# Designing a minibinder against a family 2 glycosyl transferase

The target is a family 2 glycosyl transferase from Cyclobacteriaceae.

Target sequence: MKKKEKPLVSIICTSFNHEVFIPASLESILKQTYDQLEVILIDNGSMDNSQVLLKEWQEKNQGRFPIKVIFREQAINYCKSFNEGFDLVSGKYFVDLSTDDILLPEHIALSVDKLEENPLASAAFSDAIIISQKRRRNFFPRTAQGTLKVKVDEGWIYEKVVATHHILSSTMMMRSQSFQLLGKYDENLEYEDFDIIVRMAREFPIVFSDHIGVEKHEHPTSFSNEQYQAKTSRMLPSTLRVCQKIARMNRRKSEDEALLVRVFYEWRQALASANFEVAEGFLQLSGELAGKGLLFKFYKGWTKGRWDISGLINKG

Starting binder sequence: PDEEFKRRVDKAVKRQIHKFKNPKLAKLMKNVVIDQVMILAANNHELIDWYAEQLVDFFREKLGE

In silico complex, binder last:
């Protein structure tokens, strides 16, 4: 007799000095084919015109769906800022949208379909188009006909997400109840995605929706450009902390083997970017995980010798 | 495309890696240098050969090779 109501989706939009990108990002919300939306706009203390643009958008569109705002005078930790915005969420599902990203028109609808088909899953993720100055590519390799060239791991994937990063967080739709149960983002971290994906994958399935959901524009001011910043990375200490948290959660040798794969990767990144204090943390963790072999000895020697190749990073 | 870029990096590193005396180190360092050149030259393919040479010479010096 009565149709089942579509679940509410909360789009949590985070902004910090994004005046150039906000118009296109927010327009992408209006173009969604899914209509059961609420929007939460968070500005984390922008010094540019971002707050003005967000406020104008709210005023123009508040009759279309509920729009709530948090505008800060000063920046705070991103994870804390997001968590305060999440406390306003009413949706069954939510998306964490940076206002420099674009959602493609069917992204919300297709992600909802995937989560409704998988009631145990904590999140659904999809593919993206990555756009930089010199190239345009899918996040996952595809044929000219648009079919995947690789198997995309989904389901119970804790060891996979620990070992390698194959989920682009900007494509995720998360189940609000699962996120709340896990304790939201870790407010002691400088960035959120590695940690939450690992914690979700440990307790819940994560499912893949085979669609291109997001356009992600890489630009000179992208936060990701700081990930391996020479000598002064803000993000690598948080990466080390997440790896240490994983080591404490792990209960099986295979889980520690997956972690060691990730630790070797991040250790090399710390070394190549001359972040040697963090590299010493990865050396210690590698030893605790029984790291061995010629590669381990090479990275250990590099760590102790503090061989600085970071000058090559700026040659571009 | 990506396949041509990988091939150019592989070729450039192969031209340099023979400078290592120890065959086990040469094999290890080939992979380390390829991976690093792939990162450094991703946005400027003209520098592939330069990065391969600089990295090989640098690590040879540090490893006493």
């Amino acid at each position: 007799m009565k149709k089942k109501e579509k679940p509410l989706v909360s789009i949590i939009c985070t902004s910090f000095n994004h005046e150039v990108f906000i118009p296109a990002s927010l327009e992408s919300i209006l173009k969604q084919t899914y209509d059961q939306l609420e929007v939460i706009l968070i500005d984390n203390g922008s010094m540019d015109n971002s707050q003005v643009l967000l406020k104008e958008w709210q005023e123009k569109n508040q009759g279309r769906f509920p729009i709530k705002v948090i505008f800060r005078e000063q920046a705070i930790n991103y994870c804390k800022s997001f968590n305060e915005g999440f406390d306003l969420v009413s949706g069954k599902y939510f998306v964490d949208l940076s206002t420099d990203d674009i959602l493609l028109p069917e992204h919300i609808a297709l992600s909802v379909d995937k989560l409704e088909e998988n009631p145990l899953a904590s999140a659904a993720f999809s593919d993206a188009i990555i756009i930089s100055q010199k190239r345009r590519r899918n996040f996952f390799p595809r044929t000219a006909q648009g079919t995947l060239k690789v198997k995309v791991d989904e389901g119970w994937i804790y060891e996979k997400v620990v070992a390698t990063h194959h989920i682009l967080s900007s494509t995720m739709m998360m189940r609000s109840q699962s996120f709340q149960l896990l304790g939201k983002y870790d407010e002691n971290l400088e960035y959120e995605d590695f940690d939450i994906i690992v914690r979700m994958a440990r307790e819940f399935p994560i499912v893949f929706s085979d669609h291109i959901g997001v356009e992600k524009h890489e630009h000179p001011t992208s936060f990701s450009n700081e990930q391996y910043q020479a000598k002064t990375s803000r993000m690598l200490p948080s990466t080390l902390r997440v790896c240490q948290k994983i080591a404490r959660m792990n209960r099986r040798k295979s889980e520690d083997e997956a972690l060691l794969v990730r630790v070797f990767y991040e250790w090399r990144q710390a070394l190549a970017s001359a972040n040697f204090e963090v590299a010493e943390g990865f050396l210690q963790l590698s030893g605790e995980l029984a790291g061995k072999g010629l590669l381990f000895k090479f990275y250990k020697g590099w760590t102790k010798g503090r061989w600085d190749i970071s000058g090559l990073i700026n040659k571009g | 495309p990506d396949e041509e870029f990988k091939r150019r990096v592989d070729k450039a590193v192969k031209r340099q890696i023979h400078k290592f005396k120890n065959p086990k180190l040469a094999k290890l360092m080939k992979n380390v240098v390829i991976d690093q050149v792939m990162i450094l030259a991703a946005n400027n393919h003209e520098l592939i050969d330069w990065y391969a040479e600089q990295l090989v010479d640098f690590f040879r010096e540090k490893l006493g090779e």

All structures and binding effects described here are model predictions, and none is an experimental measurement.

Round 1. The binder takes K24I, A42K, L47M and F59L together, and the result is strongly disfavored by the calculation. The model can no longer place the binder with confidence, so there are no new contacts to inspect. In the starting design, K24, A42 and L47 only graze the target, while F59, in the binder's third helix, rests against the target's aromatic F298, W302 and W307. Leucine is hydrophobic too, but lacks the broad, flat face of a ring. That makes F59L a plausible culprit, though it is not tested alone. The starting design remains the parent sequence.

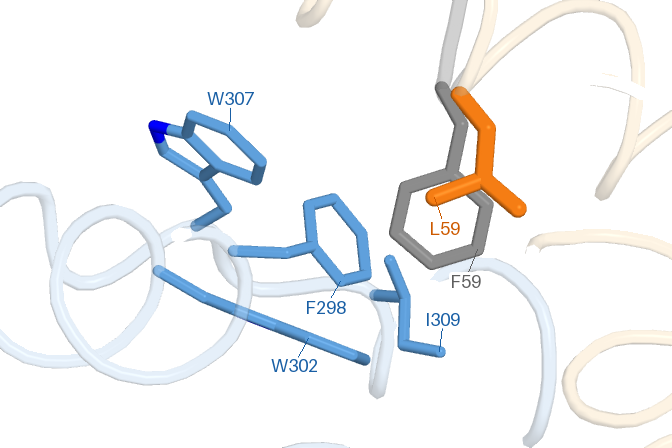
F59L beside target residues F298, W302, W307 and I309, with the old side chain in gray, the new one in orange and the target's residues in blue. These views use one predicted model apiece and draw its polar contacts as dashes; the text counts only contacts that most of the models share.

Round 2. With L63I, near the end of the third helix, the binder is predicted to bind worse. Leucine touches both F298 and W307 of the target, whereas isoleucine keeps only F298. The two are the same size, but isoleucine branches next to the backbone, which may alter its reach and tends to suit a helix less well. L63 stays.

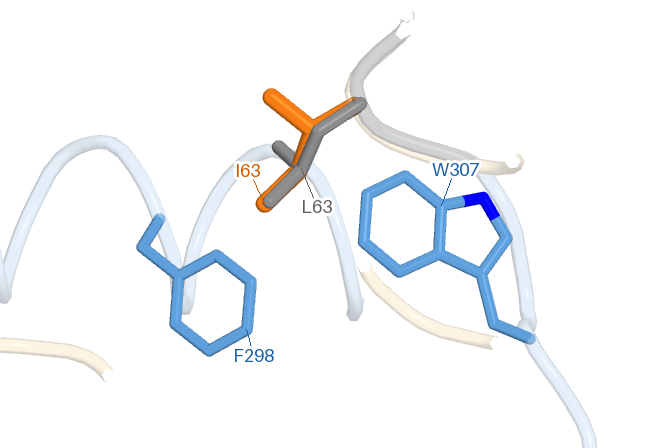
L63I with the target's F298 and W307.

Round 3. K24L, L28Q, Q54W and F59L give what is expected to be a much weaker binder, with no reliable docked structure. In the parent sequence, K24 is peripheral, but L28 in the second helix lies on the target's hydrophobic L294, L295 and F298, and Q54 in the third lies on L312. The changes put a polar amide on a greasy patch, add considerable bulk at 54 and again remove the ring at 59. Any of these could be responsible, and the whole set is dropped.

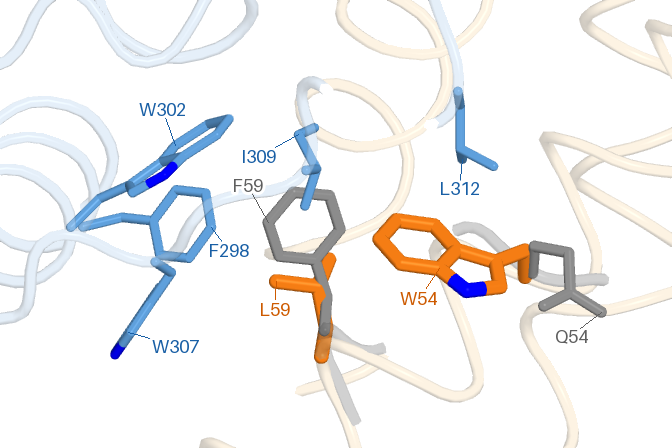
F59L and Q54W with the target's F298, W302, W307, I309 and L312.

Round 4. For F58D alone, the predicted effect is strongly negative. F58, in the third helix, sits against W307 and I309 in a loop of the target, and with aspartate there the model finds no convincing way to seat the binder. A short, charged side chain cannot cover that nonpolar surface, and it may also be repelled by the target's nearby D308. The parent sequence keeps F58.

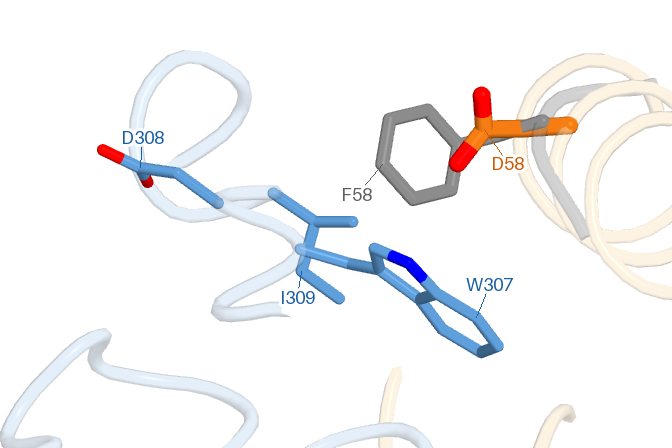
F58D with the target's W307, D308 and I309.

Round 5. L47N, in the loop leading into the binder's third helix, is favored by the calculation. Leucine only brushes the target's K315, while asparagine makes a hydrogen bond to its backbone. A small amide seems a good match for this edge of the site, where a backbone group is available as a partner. The binder's second helix also adjusts: V32 picks up the target's Y299, Q36 picks up W302 and I39 picks up R268, although Q36 gives up its hydrogen bond to R268. The gain may owe something to these shifts as well as to the new bond. This variant becomes the parent sequence.

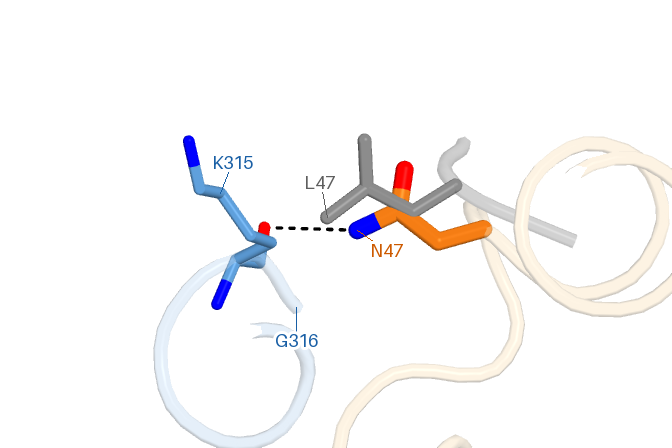
L47N with the target's K315 and G316.

Round 6. N44D, in the same binder loop, leaves predicted binding about the same. Asparagine skims the target's G316, and aspartate skims N314 instead. Neither makes a substantial contact, which probably explains why the added charge matters so little. The change is not kept in this round.

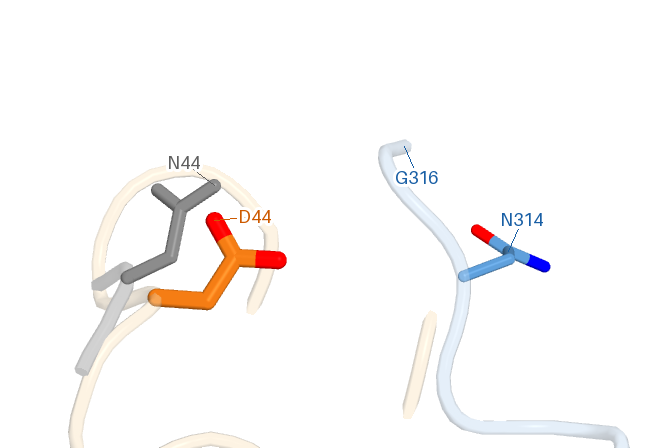
N44D with the target's N314 and G316.

Round 7. Combining K24E, L28I, F58I and F59E yields a design predicted to bind far worse, and its position on the target becomes uncertain. The binder's K24 has no lasting contact to lose, but L28 lies on the target's L294, L295 and F298, and F58 and F59 together cover F298, W302, W307 and I309. Removing both rings and putting a charge among the target's aromatics is a likely cause, though the individual effects cannot be separated. None of the changes carries forward.

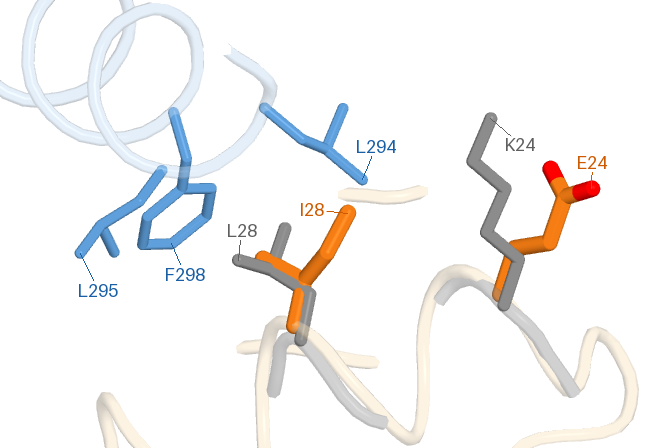
L28I and K24E, with the variant laid onto the earlier design's pose, beside the target's L294, L295 and F298.

Round 8. The set L28R, D35N, Q54K and K62R is heavily disfavored by the calculation, and no trustworthy complex emerges. In the parent sequence, D35 in the second helix forms a salt bridge with the target's R268, which neutral asparagine cannot preserve. L28R brings a charge to the hydrophobic patch around the target's L294 and L295, while Q54K and K62R alter side chains that lean on its L312 and W307. The lost salt bridge and the charge at 28 are both reasonable suspects, but neither is isolated. The parent sequence is unchanged.

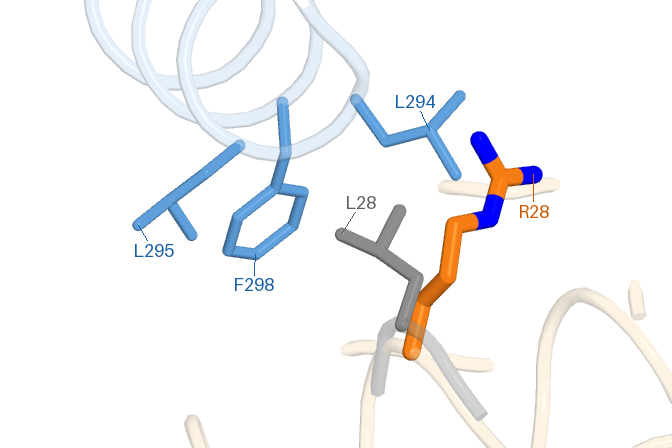
L28R with the target's L294, L295 and F298.

Round 9. The calculation is essentially indifferent to E3K. This position is in the binder's first helix, and neither glutamate nor lysine makes a steady contact with the target, so reversing the charge has little to act on. The binder's L28 loses touch with the target's F298 in this model, at no apparent cost. E3 is retained.

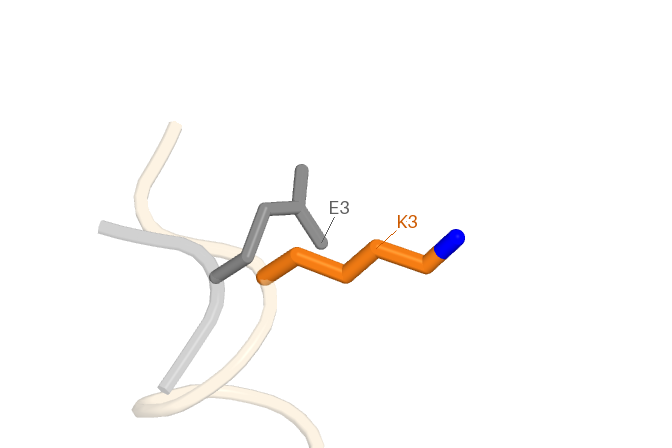
E3K, with no target residue close enough to be drawn.

Round 10. P23K has a roughly neutral predicted effect. The position lies early in the second helix, and neither proline nor lysine engages the target. The contact between the binder's L28 and the target's F298 drops out again, suggesting that it is a marginal one. The parent sequence keeps its proline.

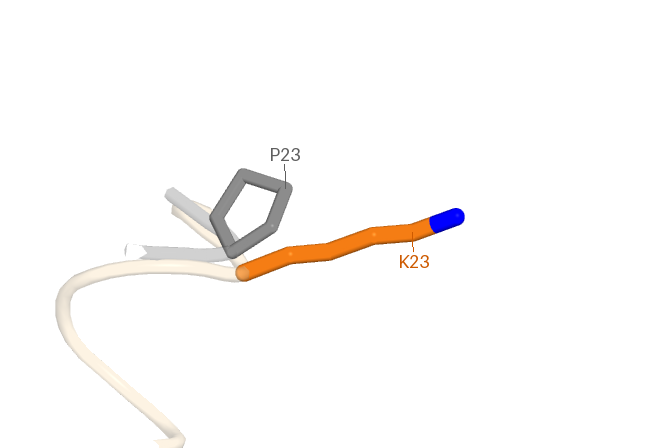
P23K, with no target residue near enough to appear.

Round 11. D35R is expected to make a weaker binder. Aspartate pairs with the target's R268, while arginine still lies against that residue but sets one positive charge beside another. The second helix also loses the contacts it gained in round 5, from V32, Q36 and I39 to the target's Y299, W302 and R268. The binder's Q36 recovers its hydrogen bond to R268 and L63 touches W307, but these evidently do not compensate. Trading attraction for repulsion is the simplest explanation, and D35 stays.

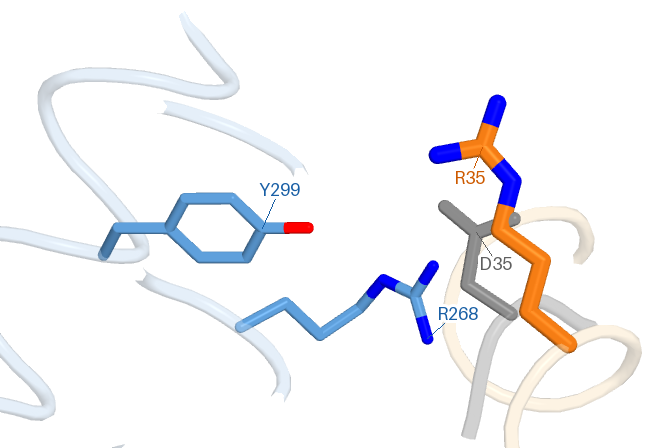
D35R with the target's R268 and Y299.

Round 12. With F58H, the design is predicted to bind much worse. Phenylalanine covers the target's W307 and I309, but histidine holds no steady contact at all, and the binder's L28 also slips off F298. Histidine is aromatic, yet its ring is smaller and much more polar. Taken with F58D, this suggests that the position needs a large hydrophobic face and that aromaticity alone is insufficient. The change is discarded.

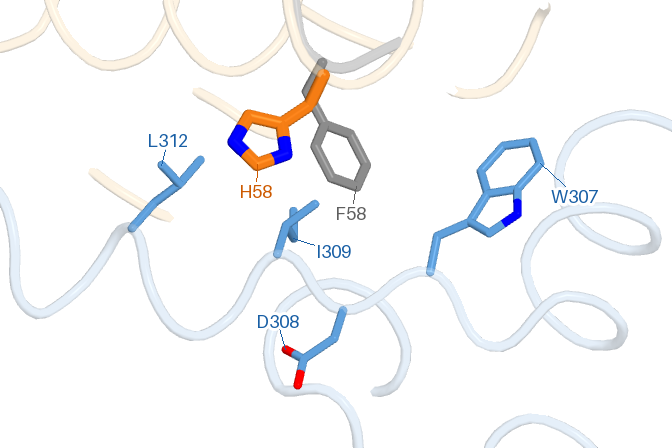
F58H with the target's W307, D308, I309 and L312.

Round 13. N31K, Q36I, N44D and F58Y arrive together, and the predicted effect is positive. In the binder's second helix, N31 had no steady partner, whereas K31 reaches the target's L295, presumably using the nonpolar stretch of its side chain. Q36 touched W302, and I36 rests on both W302 and R268. In the third helix, Y58 preserves the ring's contacts with the target's W307 and I309 and adds a hydrogen bond to the backbone of D308. D44 remains on the fringe, near the target's K315 and G316, and it made little difference alone in round 6. The binder's L28 loses F298, and D35 touches R268 without a clear salt bridge. Better packing and the new hydrogen bond could each contribute, so the credit belongs to the group. All four changes enter the parent sequence.

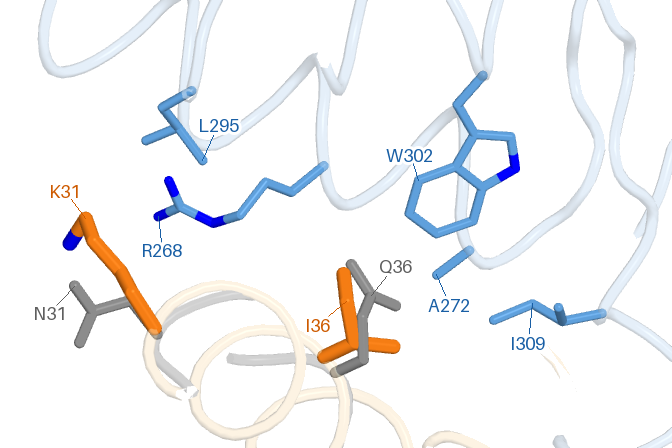
Q36I and N31K with the target's R268, A272, L295, W302 and I309.

Round 14. K62R, late in the third helix, is predicted to bind about as well as the parent sequence. Lysine and arginine both lie against the target's W307, as suits long, positively charged side chains next to a tryptophan ring. The salt bridge between the binder's D35 and the target's R268 reappears, with no clear overall benefit. K62 is kept.

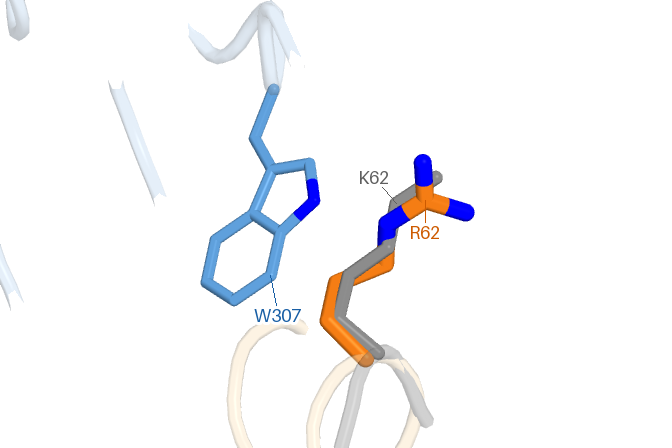
K62R with the target's W307.

The best design is the one from round 13, which carries N31K, Q36I, N44D, L47N and F58Y. It is predicted to bind far better than the starting design, and its interface is modelled with confidence.

Final binder sequence: PDEEFKRRVDKAVKRQIHKFKNPKLAKLMKKVVIDIVMILAANDHENIDWYAEQLVDYFREKLGE

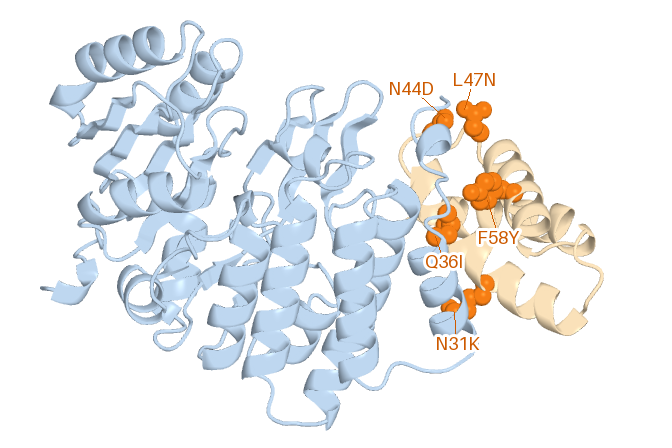
The final complex, with the target in pale blue, the binder in pale orange and the side chains that differ from the start as orange spheres.

The predictions favor a binder that lays its second and third helices over a largely hydrophobic surface of the target. The clearest requirement is a large ring at binder position 58, against the target's W307 and I309. Phenylalanine serves, and tyrosine also reaches the backbone of D308. Next to it, F59 covers the target's F298, W302 and W307, and L28 covers L294 and L295. Both look worth keeping, although they were only replaced alongside other changes. Leucine is preferred to isoleucine at 63, and lysine and arginine do equally well at 62.

The rest of the modelled interface is mostly nonpolar packing. The binder's M29 and V32 meet the target's F298, K31 meets L295, I36 meets R268 and W302, and I39 meets R268, Q269 and A272. The binder's L40, W50, Y51, Q54 and L55 gather around the target's L312. Among the polar positions, the calculation favors aspartate over arginine at 35, facing the target's R268, and asparagine over leucine at 47, although the hydrogen bond from N47 is not evident in the final model.

The predictions argue against small polar or charged residues at 58, a positive charge at 35, and sets of changes that strip the ring from 59 or make 28 polar. The changes tried alone at binder positions 3, 23 and 44, which have little or no contact with the target, leave predicted binding about where it was.